# Fitting a nanobody to a RelE/ParE toxin

A phenylalanine sits on a strand of a type II toxin-antitoxin system RelE/ParE family toxin from Pseudomonadota, in a site built from both strands and helices. The binder is a nanobody whose starting sequence has no reliably predicted pose on this target. All structures and binding effects here come from computation rather than experiment.

Target sequence: MTAARNRRNEAMEYIASDSPQAALSQLDEIQRQTRLLMDQPNIGRPGRIKGTRELVIRNTPFIIIYRVTDQAVQILRFLHTAQNR

Starting nanobody: QVQLVETGGGSVQAGDSLTLSCAASERISLFWHMGWYRQVPGKEREPVAALFLLVESPNYADSVEGRFTISRDNAKNTMYLRMSSLKPEDTAVYYCAATRDILGGGEYDYWGQGTQVTVSS

In silico complex, binder last:
């Protein structure tokens, strides 16, 4: 199985989309914005849980819940906006 | 249910290298965390290395920084811990672990049975 097919299969399995192109586009956005968050952790908002922050991933239905420590940016949870109450 | 099986443990001498493998019973999502923990008898289990799979951003305990490398192969079913410059202090049972999130204090949902690593002087 080629690297391109593997990436498409991962997107379809984990993004839960009916369209391969849409799933790949969302995976690309999620990865890009998560890397940006790791580099610029203050782009998210204060989270609903004390001590956490949230980034709504643009052009996707996903939210990252994370924490900034003296040592690192820690991704805590990755969830769909319908699941964020 | 995800089942995790560690392999690659053994006895080596100080300064040697050893690579541990963690095979998962099914593909682990890119949105998961995976980690390696170790336990010396009579002590609490301690973190060694962790990886958020989506961006492959590793995090290491201070005691192993620069000597150990956590990685994942392209098949995405197996994680590795490459251990170099091993010291007697690295002697422990090593556990692989995986979870979808660590919001609840870093508890992992799935654990392997462990593999023994023994480093002699």

That phenylalanine is the target's F78. Numbering is sequential along each chain, not by an antibody scheme. Mutations are always in the binder, and the residues they touch belong to the target.

## 1. S29→D and L54→W

S29 in CDR1 and L54 in CDR2 begin without dependable contacts. Modeling suggests that, upon adding a charge at one and bulk at the other, the binder loses affinity. No clear pose emerges to explain why, and the starting design remains the running best.

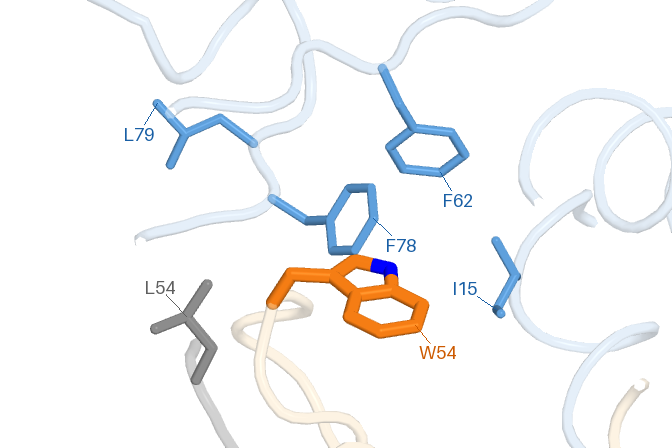
L54→W near target F62, F78 and L79, with the old binder laid onto the new pose (old side chain gray, new orange, target blue). Throughout, dashed lines are the polar contacts of just the one model drawn; a bond that most other predictions lack is treated as absent in the text.

## 2. L30→M and D101→L

L30 in CDR1 and D101 in CDR3 likewise have no established partners. After both mutations, the binder is predicted to bind tighter, and this variant becomes the running best. A defined pose appears: M30 rests against target E10 and L27, while L101 packs against F78 and hydrogen-bonds to it backbone to backbone. Leucine plausibly suits an aromatic neighbor better than aspartate does, though either mutation may drive the gain.

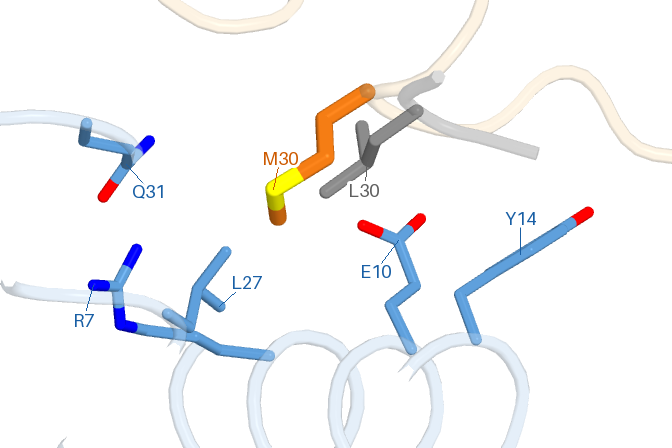
L30→M among target E10, Y14, L27 and Q31.

## 3. M30→F and F52→M

M30 touches target E10 and L27, and F52 in CDR2 covers T34, M38, I75 and F78. What this variant is predicted to do to binding is essentially nothing, so it is set aside. F30 adds target R7 and a backbone hydrogen bond to E10, M52 keeps only I75 and F78, and binder F31 picks up I30 and F78. Gains and losses may cancel.

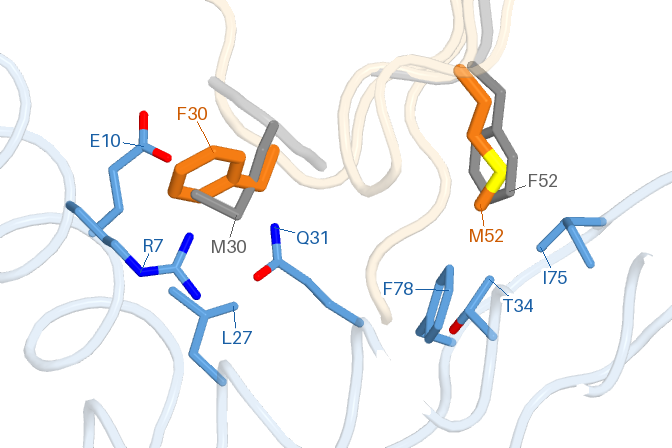
M30→F and F52→M with target R7, E10, L27, I75 and F78.

## 4. M30→N and G105→I

M30 lies against target E10 and L27, while G105 in CDR3 grazes L76. Modeling suggests a large loss of affinity, and the pose becomes uncertain. Asparagine may be too polar beside the target's leucine, or isoleucine may constrain the loop.

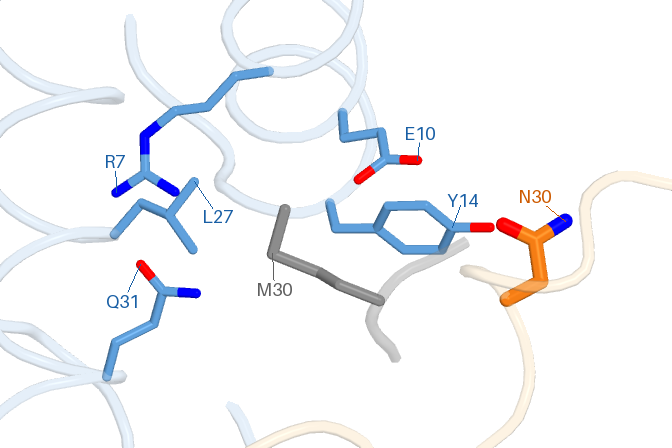
M30→N laid onto the earlier pose, near target E10 and L27.

## 5. I102→V

I102 in CDR3 leans on target Y14. After shortening to valine, the binder is expected to bind as before, and the running best stands. V102 only brushes Y14 and the region around F78, so close packing here seems dispensable.

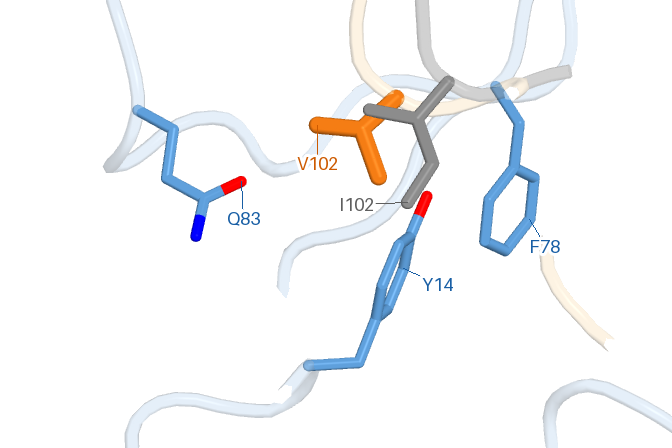
I102→V beside target Y14, F78 and Q83.

## 6. G105→W

G105 makes only glancing contact with target L76. The predicted effect of tryptophan is negligible, and it is not kept. W105 skims R77, Q83 and R85, while binder F31 gains contact with F78 and F52 loses it. The ring apparently finds room but little to grip.

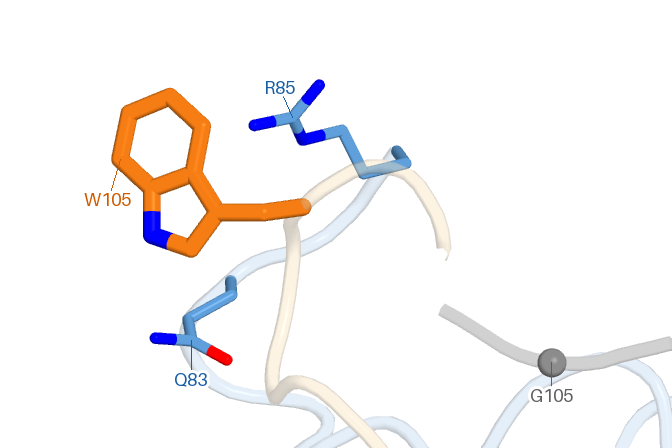
G105→W near target Q83 and R85, with the old binder laid onto the new pose.

## 7. R27→K

R27 in CDR1 forms salt bridges with target E10 and E13. Modeling suggests that the binder retains its affinity with lysine, leaving the running best unchanged. K27 hardly reaches E10, so these bridges may be worth little, although the positive charge remains.

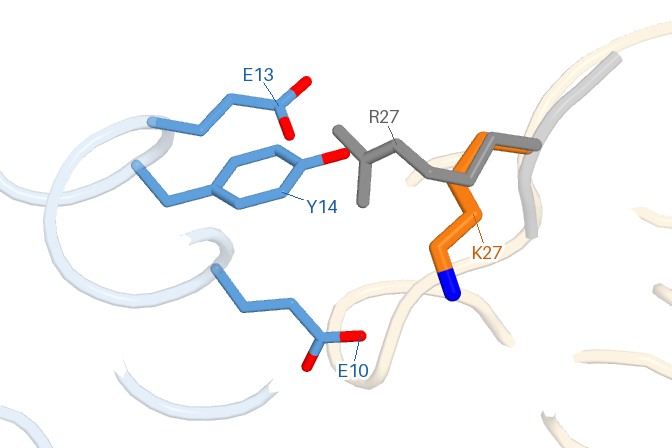
R27→K facing target E10, E13 and Y14.

## 8. M30→P and S57→I

M30 contacts target E10 and L27, and S57 in CDR2 just reaches M38. After these mutations, the binder is predicted to bind more loosely, with no dependable pose. Proline restricts the backbone and lacks methionine's reach, but I57 could also be responsible.

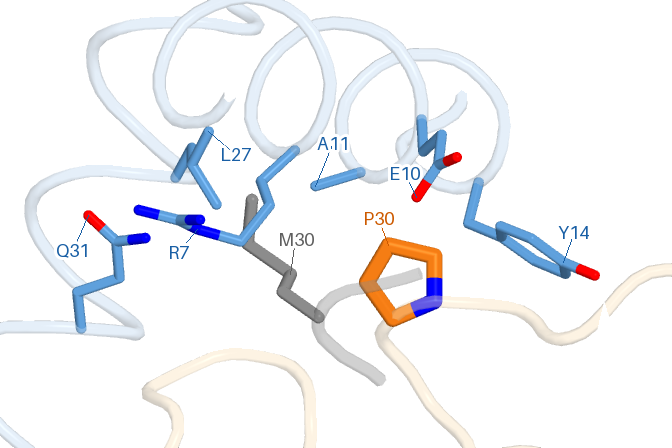
M30→P among target E10, Y14 and L27.

## 9. F31→G and L101→D

F31 in CDR1 packs against target Y14, and L101 meets F78 through both side chain and backbone. This variant is expected to reduce binding sharply, and its pose is unresolved. Removing a ring and restoring a charge probably strips hydrophobic cover from both target aromatics.

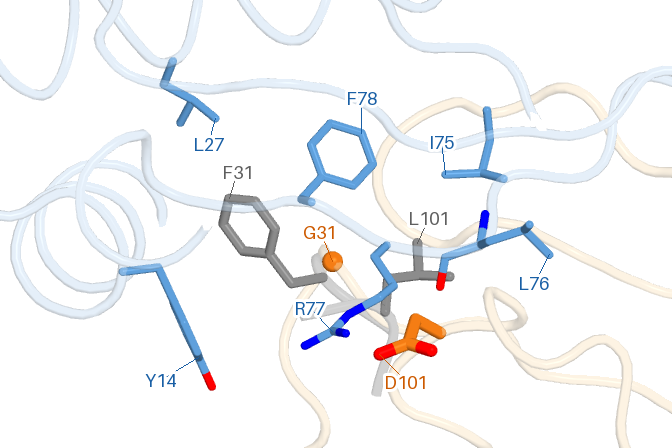
F31→G and L101→D laid onto the earlier pose, near target Y14 and F78.

## 10. L101→F and G104→A

L101 sits against target F78, while G104 in CDR3 brushes L76 and R77. Modeling suggests that the binder loses affinity, and no reliable pose remains. Both replacements are larger, so crowding along the strand is a possible cause.

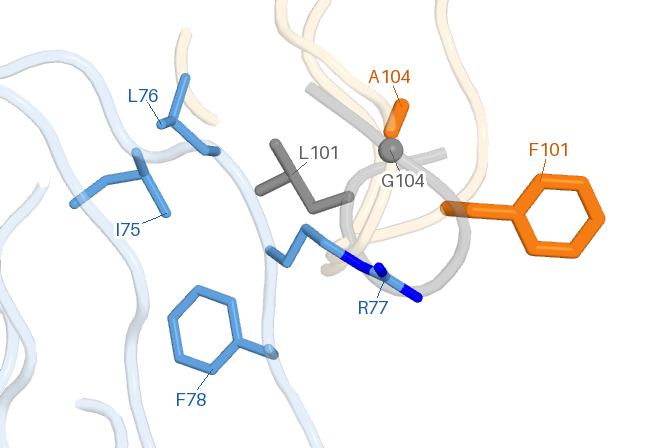
L101→F and G104→A laid onto the earlier pose, along target I75 to F78.

## 11. R27→V and L54→F

R27 pairs with target E10 and E13. L54 nestles among target I30, Q31, T34 and F78, with a backbone hydrogen bond to Q31. After both mutations, the binder is expected to bind far more loosely and has no settled pose. A ring may fit poorly between helix and strand, though the lost charge could also matter.

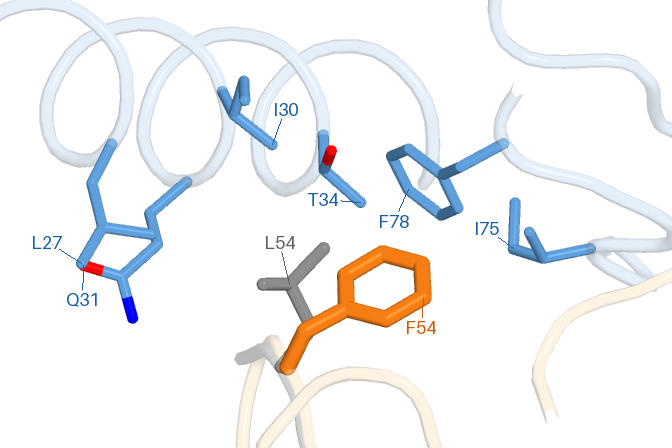
L54→F laid onto the earlier pose, among target I30, Q31, T34 and F78.

## 12. S29→I

S29 lies against target E10 and Y14. The predicted effect of isoleucine is a steep drop in binding, with the pose left in doubt. This lone mutation suggests that a bulky, branched side chain fits badly where CDR1 meets the helix.

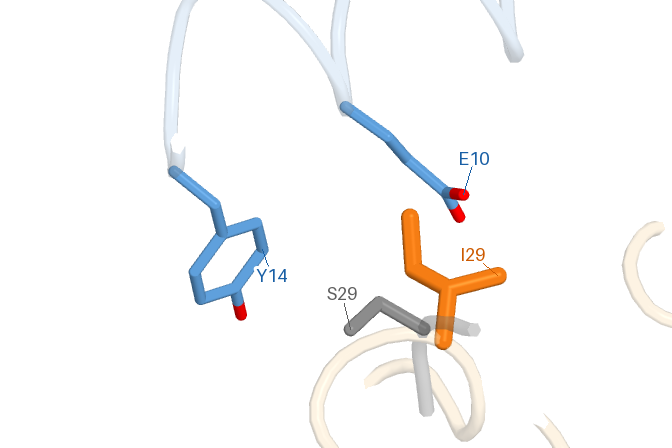
S29→I laid onto the earlier pose, beside target E10 and Y14.

## 13. V55→L and L103→W

V55 in CDR2 touches target T34 and R35, whereas L103 in CDR3 has no lasting partner. Modeling suggests a large gain in affinity, making this variant the running best. L55 extends to Q31, and W103 lightly touches F78 and Q83. Binder F31 gains target I30 and F78, H33 hydrogen-bonds to the I75 backbone, and L54 loses I30. The larger side chains may reseat the whole interface, but their contributions cannot be separated.

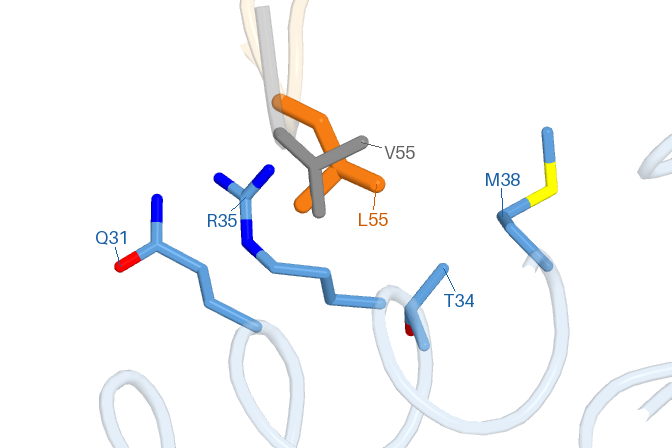
V55→L against target Q31, T34 and R35.

## 14. R27→I and T99→R

R27 still bridges to target E10 and E13, and T99 in CDR3 grazes R77. After these mutations, the binder is predicted to bind much more weakly, without a clear pose. Positive charge leaves an acidic patch and arrives near a target arginine, and either move could be costly.

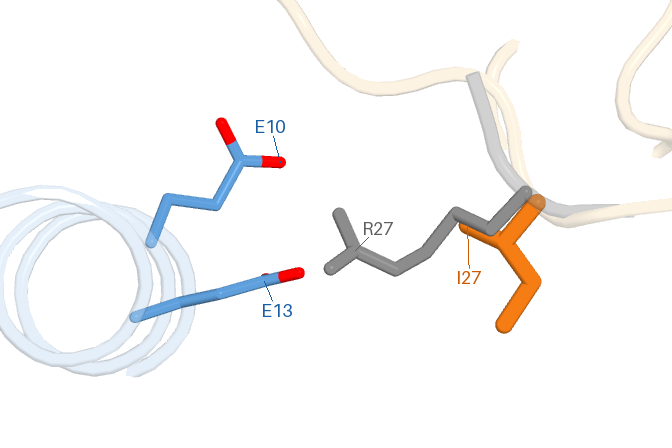
R27→I laid onto the earlier pose, opposite target E10 and E13.

## 15. L101→H

L101 now packs against target I75, L76 and F78, keeping its backbone bond to F78. Histidine alone is predicted to reduce binding greatly and leaves no trustworthy pose. A flat, polar ring seems a poor match for these nonpolar neighbors.

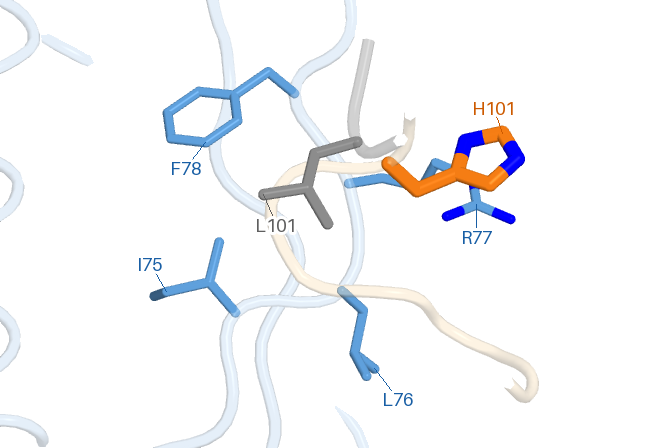
L101→H laid onto the earlier pose, along target I75 to F78.

## 16. F52→Y and L101→V

F52 touches target T34, I75 and F78, and L101 shares the latter two partners. Modeling suggests that the binder loses much of its affinity, along with a defined pose. Tyrosine may bury an unpaired hydroxyl, while valine may be too short to replace leucine.

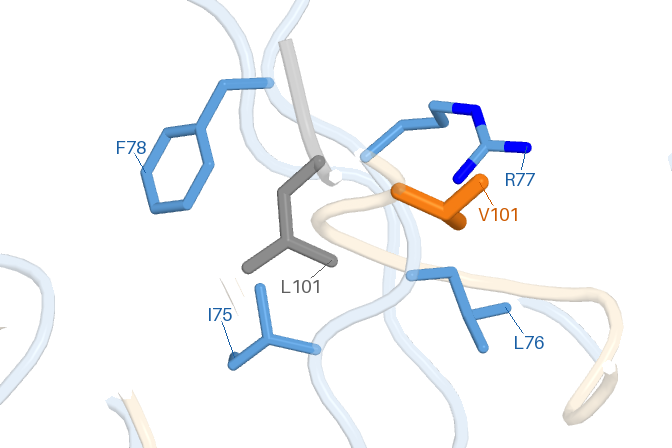
L101→V laid onto the earlier pose, near target I75, L76 and F78.

## 17. L54→I and L101→N

L54 contacts target Q31, T34 and F78, while L101 lines the strand at I75, L76 and F78. After both mutations, the binder is expected to bind far more loosely, and its placement is uncertain. Asparagine resembles leucine in shape but is polar, and isoleucine branches closer to the backbone. Either could disturb packing around F78.

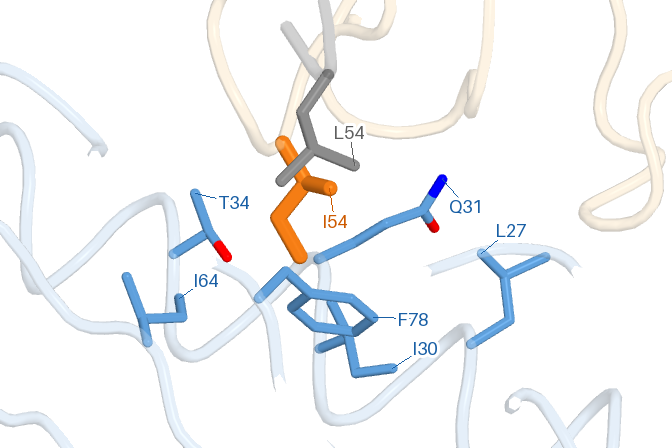
L54→I among target I30, Q31, T34 and F78.

## 18. S29→G

S29 now packs against target Y14 and hydrogen-bonds to it. What glycine is predicted to do to binding is improve it, and this variant becomes the running best. G29 scarcely touches E10 and Y14, and L101 loses I75. However, L54 regains target I30, and W103 gains packing on L79 and a backbone-to-backbone bond with F78. Extra room or flexibility may let the other loops settle, consistent with the poor showing of larger residues here.

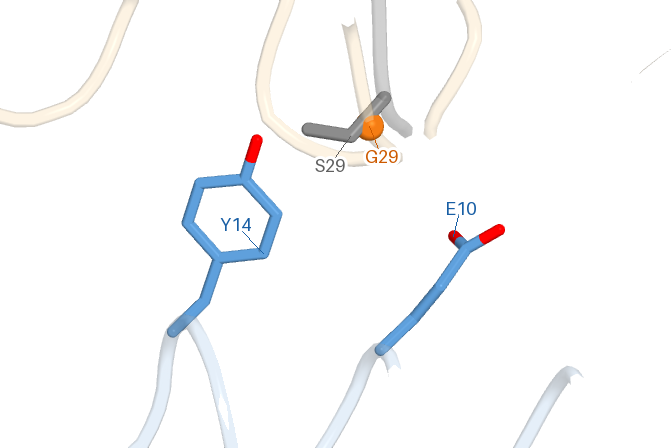
S29→G beside target E10 and Y14.

## 19. F31→Y and Y108→L

F31 lies among target Y14, L27, I30 and F78, and Y108 in CDR3 rests on R77. Modeling suggests a severe loss of affinity, with no reliable pose. The added hydroxyl may be unwelcome in a largely nonpolar cluster, or leucine may fail to replace a ring against arginine.

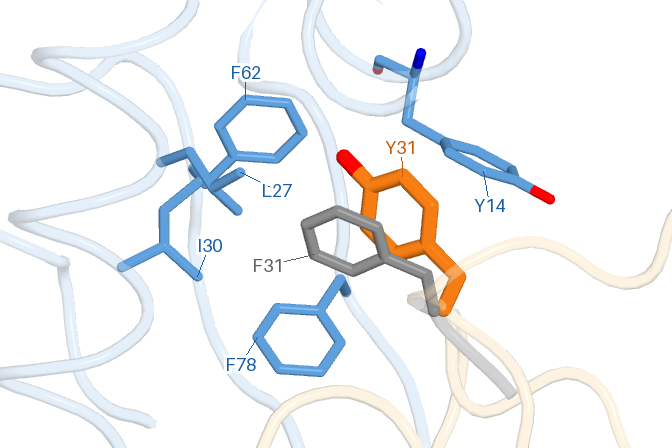
F31→Y laid onto the earlier pose, among target Y14, L27, I30 and F78.

## What the target asks of a binder

The best design overall is variant 18, carrying S29→G, L30→M, V55→L, D101→L and L103→W. It has a confidently modeled interface and is predicted to bind far better than the start.

Final nanobody: QVQLVETGGGSVQAGDSLTLSCAASERIGMFWHMGWYRQVPGKEREPVAALFLLLESPNYADSVEGRFTISRDNAKNTMYLRMSSLKPEDTAVYYCAATRLIWGGGEYDYWGQGTQVTVSS

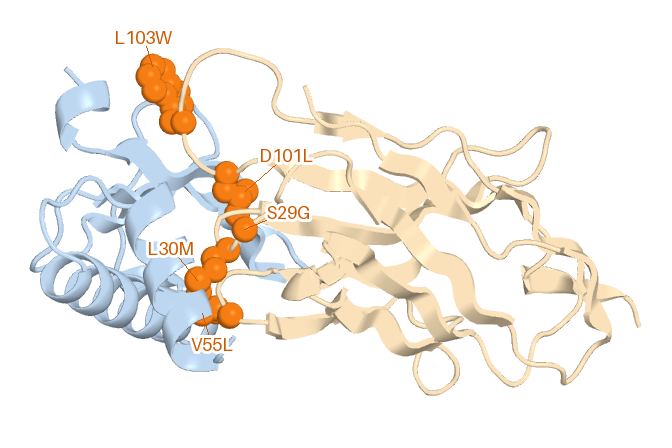
The final complex, with the target pale blue, the binder pale orange and side chains that differ from the start as orange spheres.

The predictions favor a hydrophobic cluster around target F78, supplied by binder F31, F52, L54 and L101. On the helices, they favor a long nonpolar or aromatic residue at binder position 30 and leucine at 55. Along the strand, L101 and W103 pair with the F78 backbone, assisted by hydrogen bonds from R100 to target R77 and from H33 to I75, while Y108 covers R77.

The models prefer glycine at binder position 29 and leucine at 101, and tolerate valine at 102, tryptophan at 105 and lysine at 27. Single mutations argue against branched bulk at 29 and a polar ring at 101. Paired mutations caution, less conclusively, against adding hydroxyls at 31 or 52, reshaping L54, or removing the positive charge at 27.